The binder covered a mixed surface on a bacterial IPTL-CTERM protein sorting domain-containing protein: an exposed strand, the acidic loops beside it, a nonpolar patch, and the helix at the N terminus.

Target sequence: MKKLIIYIAILLFANVAMRADWGLFEAMISTQPVYNITNNSAISGGSINLTVDDNDVTEKGVVWSTSTMPTTLVNNGITEQGPGPTSGNSTIFASNLTGMQLGTKYYVRAYMVNVDGTFYGQQRIFTTIPTLGEWGLIALGLLFASFGGWFVMRKMM

Starting design, a 70-residue minibinder: GYEFEKVNDDIFYVYIYDGDILKHVIRGERQSPTAVTLEIKNADGDILASVDFPESRLERVLRMVINRLQ

The predicted pose of the binder on its target:
Amino acid sequence: MKKLIIYIAILLFANVAMRADWGLFEAMISTQPVYNITNNSAISGGSINLTVDDNDVTEKGVVWSTSTMPTTLVNNGITEQGPGPTSGNSTIFASNLTGMQLGTKYYVRAYMVNVDGTFYGQQRIFTTIPTLGEWGLIALGLLFASFGGWFVMRKMM
Amino acid sequence: GYEFEKVNDDIFYVYIYDGDILKHVIRGERQSPTAVTLEIKNADGDILASVDFPESRLERVLRMVINRLQ
């Protein structure tokens, strides 16, 4: 274990000199914006951009959860949208997030799998639409807070 | 350039600089005896990406990530 970290540092020095111009790591896989949000669904997806040195994607999709940083092993939902792209190629895919709870905050990440591991894009956060009743309760709560604030200010004057 | 920091047997950091300006931080953590996670953050601490992989792939994956960030 201890020697593994030292070994990594040595190997990194050996490989630095061969670098070409390329973008940030998030350019390899990115989580698409969340849109068409309903009370129990949304659309997201991913963008995958491979160099010729990257291995073929064997599976891709999105994962989501009510907890931060969902993974393919620990999530509230996942899509499995098949292999691709292959080395040196790119793709963009859309994903249907379903079976969600209304009025609930979710975290979503795109993922891809190859022989090296499972790669995740940036986390995105969204909230499903509550029912009309929930909006009514929120509006009533805001009204009471505003009225209470006004009343307190009058007494302090 | 970059700098390496070992915290313990399970956790390390790689700091990626453009000149004297910190651009990215990679946090590596062994989640289990056979699984490692890299988290890639910007200088503000936002997680831009992460990858889960077996320890046998650590050299390959870490080199790939560092090369993409420099």

In the starting complex, the binder's fifth strand paired with target T118, Y120 and Q122. Its helix lay across target F25, M28 and F119, and its first strand leaned on the target's N-terminal helix. All structures and binding changes here came from computational prediction, and none was measured in the lab. Substituted positions always belong to the binder, and the residues they contact belong to the target.

## Mutant 1: positions 57 and 65

The first mutant changed R to T at position 57 and V to T at position 65. R57, in the loop before the helix, had formed a salt bridge with target D116, lain against V115 and hydrogen-bonded to its backbone. V65, in the helix, had rested on F25. Predicted affinity was far lower, and the starting design remained the working design. No reliable placement emerged for the mutant. Losing the charge pair or putting a hydroxyl beside an aromatic ring could each have contributed.

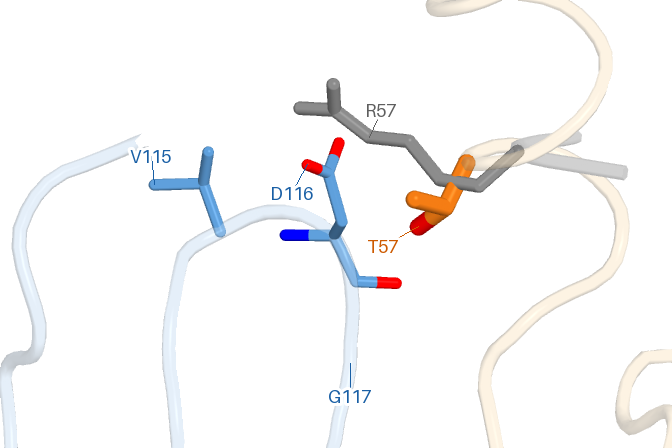
R to T at position 57 on the earlier pose, near target V115, D116 and G117, with the old side chain gray, the new one orange and target residues blue. Here and below, any dashes link polar atoms that lie close in one sampled model; some don't hold up in repeat predictions, and the text doesn't count them.

## Mutant 2: positions 52, 63 and 69

Three substitutions came together: D to N at position 52, R to K at 63 and L to F at 69. D52 had paired backbones with target T118, while the helix residues R63 and L69 had touched N15 and F25. The mutant scored below the working design. N52 kept the pairing, but K63 and F69 found no steady partner, and binder N67 and R68 lost packing against W22 and F25. A loosened helix end was the likely cost.

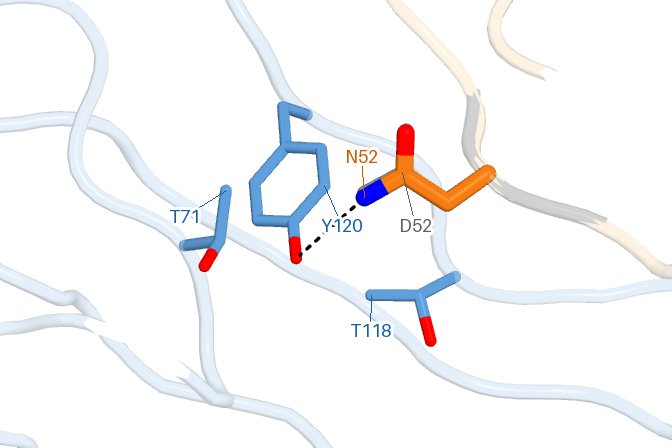
D to N at position 52, near target T71, T118 and Y120.

## Mutant 3: position 30

R to L at position 30 replaced a third-strand residue that had only grazed target M1. Predicted affinity was higher, and this became the working design. L30 made no lasting contact. Binder R60 gained packing against D116, while the first strand lost some against the target's N-terminal helix. The contacts did not clearly explain the gain.

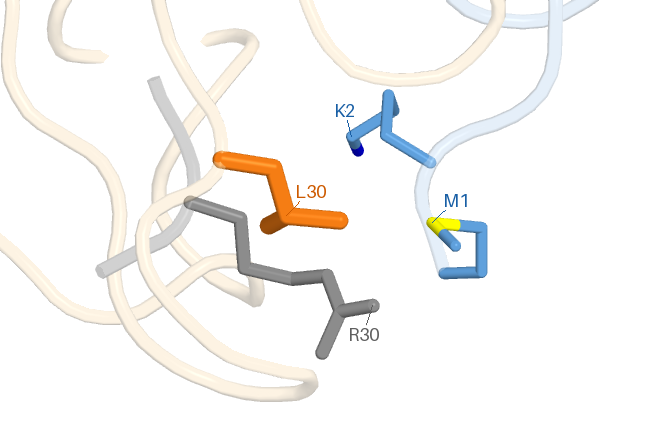
R to L at position 30, near target M1 and K2.

## Mutant 4: positions 30, 67 and 68

This mutant combined L to Y at position 30, N to S at 67 and R to Y at 68. L30 had been free of the target, and N67 had brushed M18. R68 had lain on M28, formed a salt bridge with D54 and hydrogen-bonded to the backbones of E26 and N49. It scored about level with the working design and was not kept. In a shifted pose, Y68 sat against M28, T51 and D54 and hydrogen-bonded to D54 and the N49 backbone, perhaps offsetting the lost salt bridge. Y30 and S67 had no steady partners.

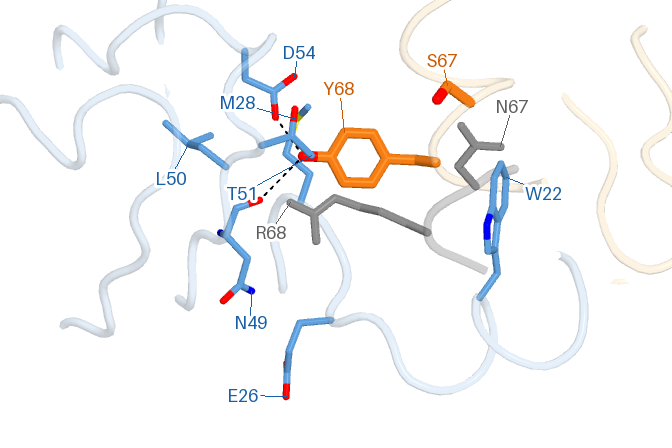
R to Y at position 68 and N to S at 67, near target W22, M28, N49, T51 and D54.

## Mutant 5: positions 12, 30 and 49

Next came F to L at position 12, L to I at 30 and A to Y at 49, all in strands. F12 had touched target Y7, L30 nothing steadily, and A49 had skimmed Y120 and G121. Predicted affinity was lower. The binder moved, with L12 meeting Y7 and I10, I30 meeting K3 and I6, and Y49 meeting F25 and F119. Binder L48 lost its backbone bond to Q122, suggesting that the added packing came at the expense of strand pairing.

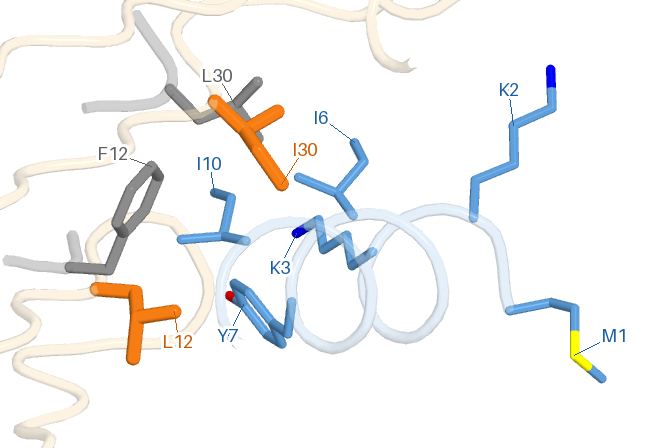
L to I at position 30 and F to L at 12, near target K3, I6, Y7 and I10.

## Mutant 6: position 68

R to Y at position 68 was made alone, removing the arginine that had lain on target M28 and bonded to D54, E26 and N49. It scored below the working design. The pose shifted, and Y68 touched F25, M28, T51 and D54, with a hydrogen bond to D54 and a backbone bond to G23. In this background, the ring apparently did not make up for the arginine's interactions.

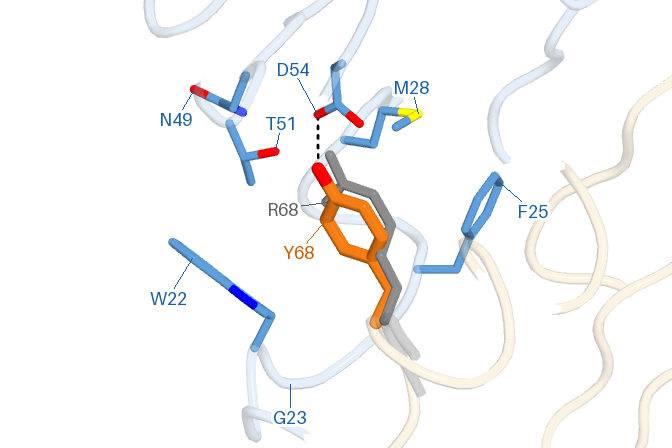
R to Y at position 68, near target G23, F25, M28, T51 and D54.

## Mutant 7: positions 18 and 49

D to E at position 18 accompanied A to G at 49. D18, in the second strand, had no steady contact, and A49 had lightly met target Y120 and G121. The pair scored above the working design and was carried forward. E18 stayed clear of the target, while G49 just reached Y120, G121 and Q122. Removing a methyl group may have eased the strands together, but neither substitution was tested alone.

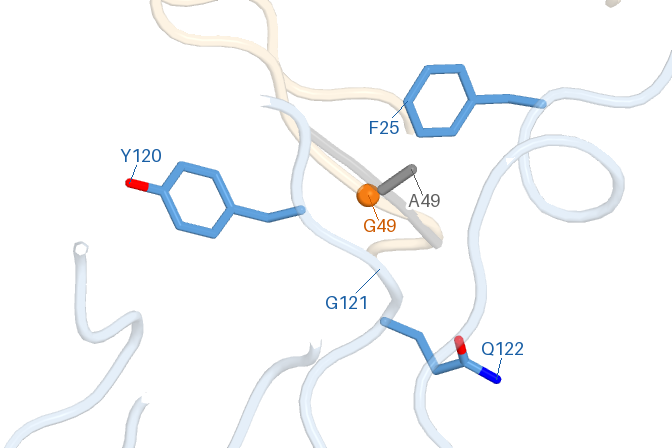
A to G at position 49, near target F25, Y120, G121 and Q122.

## Mutant 8: position 48

L to K at position 48 altered a residue whose backbone had bonded to target Q122. Predicted affinity was essentially unchanged, and leucine stayed. K48 kept that bond and added a salt bridge to E26, while binder M64 lost contact with M28. An exposed charge pair often gains little over contact with water, which may have applied here.

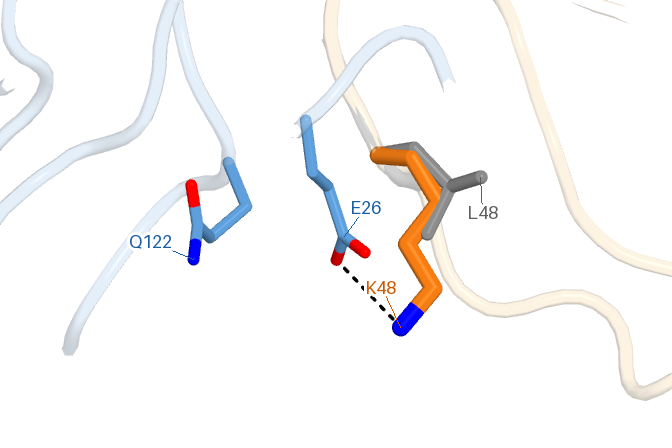
L to K at position 48, near target E26 and Q122.

## Mutant 9: positions 48, 60 and 67

The substitutions were L to E at position 48, R to F at 60 and N to R at 67. L48 had paired with target Q122, and N67 had no regular partner. R60, early in the helix, had formed a salt bridge with D116 and a hydrogen bond to the D53 backbone. The mutant scored far below the working design. F60 still touched D116 but made neither polar link, and E48 put a negative charge near E26. Both plausibly hurt, despite a new salt bridge from R67 to D53.

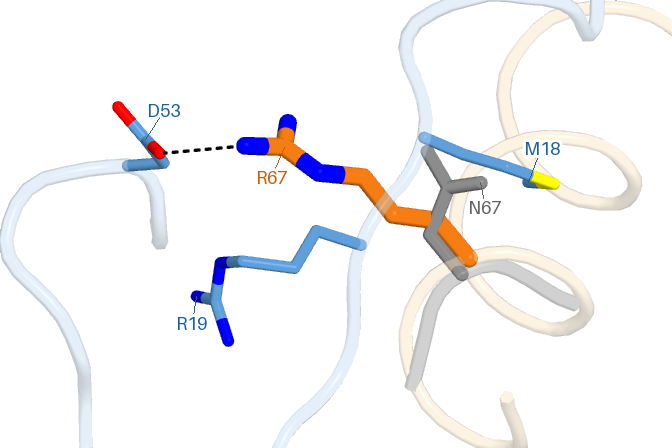
N to R at position 67, near target M18, R19 and D53.

## Mutant 10: position 53

F to Y at position 53 added a hydroxyl to a fifth-strand residue at the fringe of target D116 and G117. Predicted affinity was much lower. Y53 made the same faint contacts, so they offered no explanation. The hydroxyl may have fitted poorly within the binder's own core.

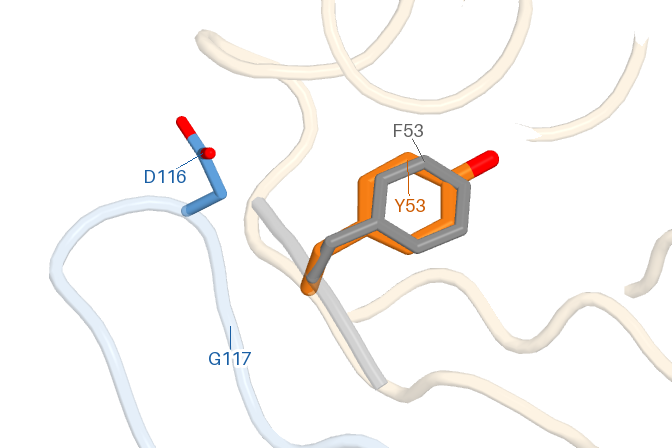
F to Y at position 53, near target D116 and G117.

## Mutant 11: positions 48 and 57

L to F at position 48 came with R to N at 57. L48 had paired with target Q122, and R57 had lain along V115 and D116, forming a salt bridge with the latter. This mutant fell far below the working design. F48 preserved the pairing, but N57 offered only a hydrogen bond to the D116 backbone, and binder R60 lost its bond to D53. Weaker attachment to the acidic loops was the likelier cause.

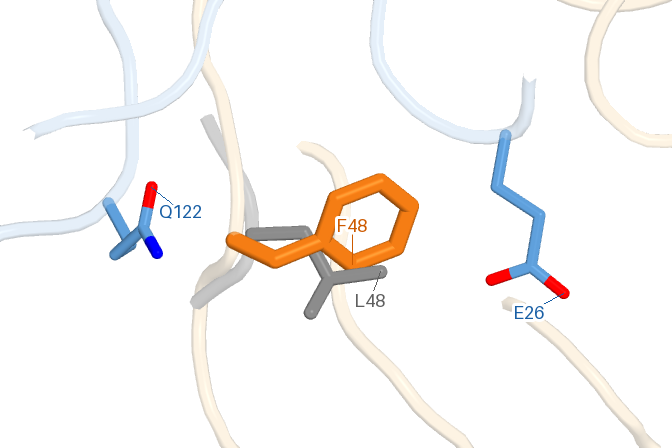
L to F at position 48, near target E26 and Q122.

## Mutant 12: positions 34 and 47

Two loop residues changed, T to E at position 34 and I to A at 47. T34 had made no steady contact, whereas I47 had rested on target M69. Predicted affinity came out lower. E34 found no partner, and A47 only skimmed M69, Q122 and Q123. The short side chain probably gave up useful nonpolar contact.

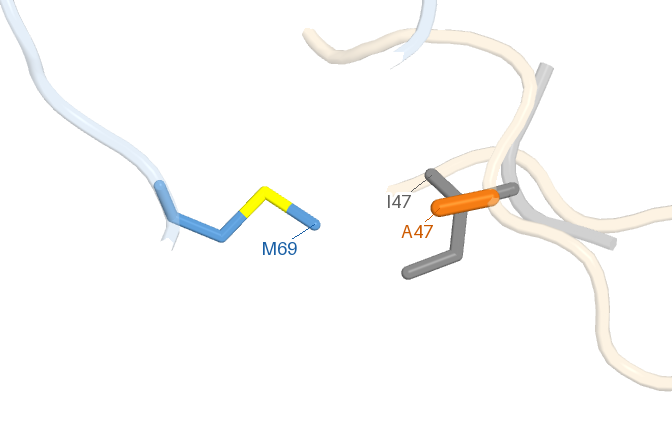
I to A at position 47, near target M69.

## Mutant 13: positions 50 and 52

S to N at position 50 and D to Q at 52 both lay in the pairing strand. S50 had hydrogen-bonded to target R109 and the Y120 backbone, and D52 to the T118 backbone. The mutant scored well below the working design. Those bonds all survived, and both new side chains leaned on Y120. Crowding was possible, but the contacts did not account for so large a drop.

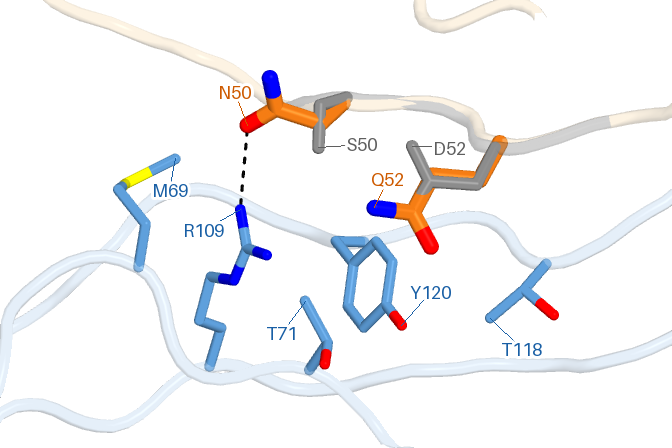
S to N at position 50 and D to Q at 52, near target R109, T118 and Y120.

## Mutant 14: position 52

D to P at position 52 changed the residue paired with target T118. Predicted affinity was far lower, and the model could not settle on a bound arrangement. Proline lacks a backbone NH and fits poorly in a regular strand, so it probably disrupted the pairing.

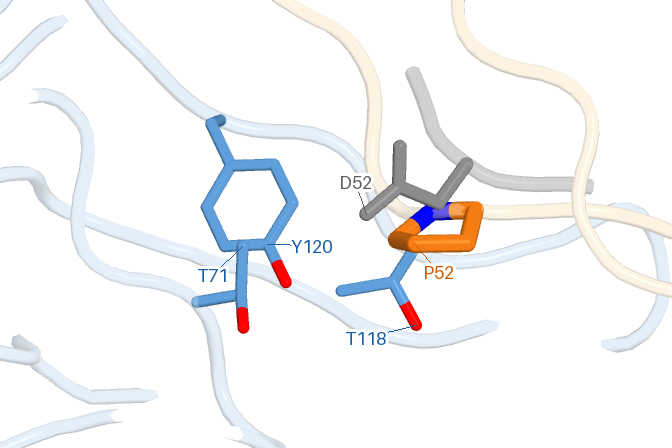
D to P at position 52 on the earlier pose, near target T71, T118 and Y120.

## Mutant 15: positions 52, 57 and 65

This mutant carried D to S at position 52, R to Y at 57 and V to F at 65. D52 had paired with target T118, R57 had engaged V115 and D116, and V65 had grazed F25. It scored far below the working design, with no dependable placement on the target. Loss of the charge at 57 and added bulk at 65 were both plausible causes, and the serine could not be judged separately.

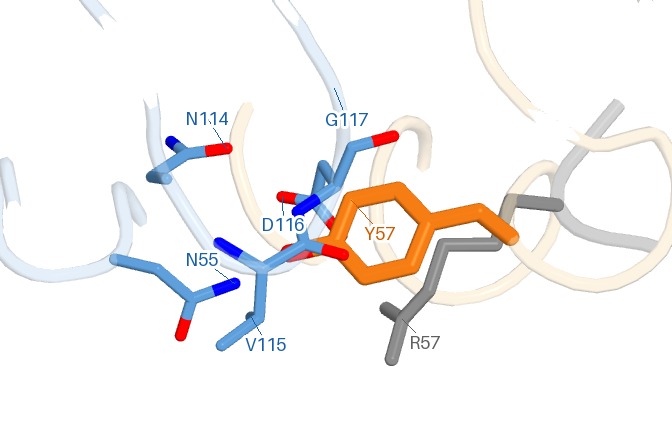
R to Y at position 57 on the earlier pose, near target V115, D116 and G117.

## Mutant 16: position 39

E to R at position 39 reversed the charge of a fourth-strand residue that had scarcely reached target M69. Predicted affinity held about steady, and the substitution was not kept. R39 had no stable partner, which suggested that charge mattered little here. Binder F4, K6 and F12 gained packing on the target's N-terminal helix without evident benefit.

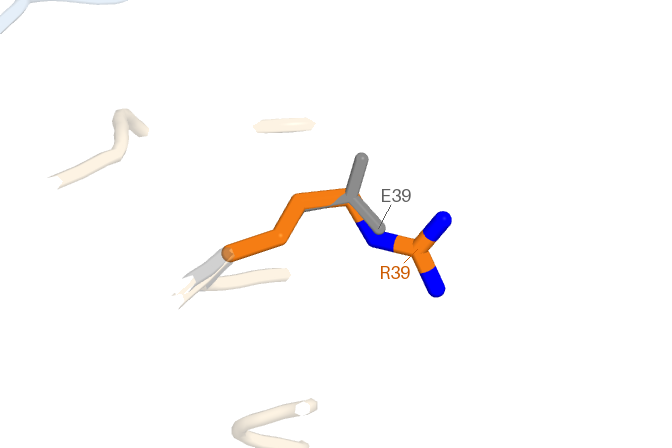
E to R at position 39, with no target residue close enough to be drawn.

## Mutant 17: positions 30, 64 and 68

L to Y at position 30 was joined by M to I at 64 and R to Y at 68. L30 had no steady contact, M64 had sat on target M28 and F119, and R68 had touched M28 and formed a salt bridge with D54. Predicted affinity was higher, making this the working design. Y30 brushed K2 and I6, and I64 kept both of methionine's partners. Y68 lay against M28, T51 and D54, hydrogen-bonded to D54 and the N49 backbone, and made a backbone bond with L24. The compact isoleucine may have helped seat the ring, but it was never isolated, and the background now included E18 and G49.

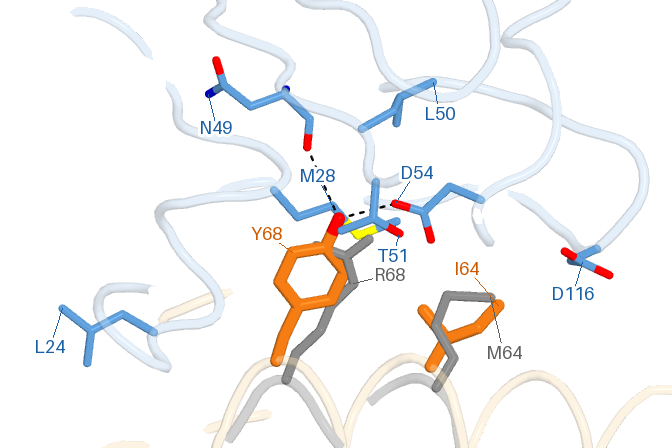
R to Y at position 68 and M to I at 64, near target L24, M28, N49, T51 and D54.

## Mutant 18: positions 24 and 57

H to R at position 24 was paired with R to M at 57. H24, in the third strand, had skimmed target G23 and L24, while R57 had contacted V115 and formed its salt bridge with D116. The mutant scored far below the working design. R24 gained a salt bridge to E26, but M57 merely lay against D116, and binder L48 and Y68 lost packing on E26 and T51. The missing charge at 57 was again the leading suspect.

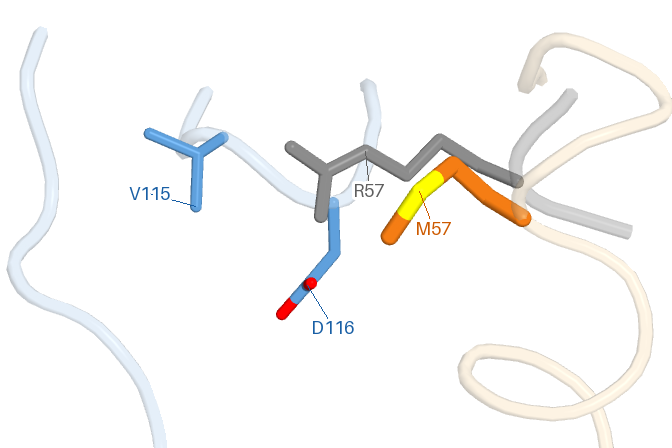
R to M at position 57, near target V115 and D116.

## The resulting design

Mutant 17 was the best overall, with predicted affinity far higher than the starting design's and a confidently modelled interface. It differed from the start by D to E at position 18, R to Y at 30, A to G at 49, M to I at 64 and R to Y at 68.

Final sequence: GYEFEKVNDDIFYVYIYEGDILKHVIRGEYQSPTAVTLEIKNADGDILGSVDFPESRLERVLRIVINYLQ

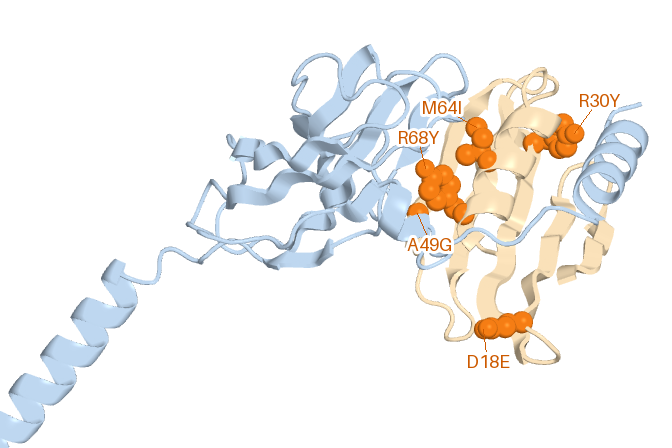
The whole final complex, with the target pale blue, the binder pale orange and side chains that differ from the start as orange spheres.

## What the predictions favored

The predictions favored an intact strand pairing from binder positions 48, 50 and 52 to target Q122, Y120 and T118. The best design had glycine at 49, serine at 50 to meet target R109, aspartate at 52 and phenylalanine at 53. Proline at 52 and tyrosine at 53 were each very costly alone, and longer side chains at 50 and 52 were very costly together.

Target D116 appeared to want positive charge, supplied by binder R57 and R60. Every mutant that replaced either scored far lower, although each also carried other substitutions.

Nonpolar side chains suited the remaining patches, with binder I47 on target M69, I64 on M28 and F119, and I40, V65 and L69 around F25. Tyrosine at 68 supplied both packing and hydrogen bonds near target D54, but was favored only in combination. New salt bridges to target E26 or D53 brought no net predicted gain, and an acidic residue facing E26 looked best avoided.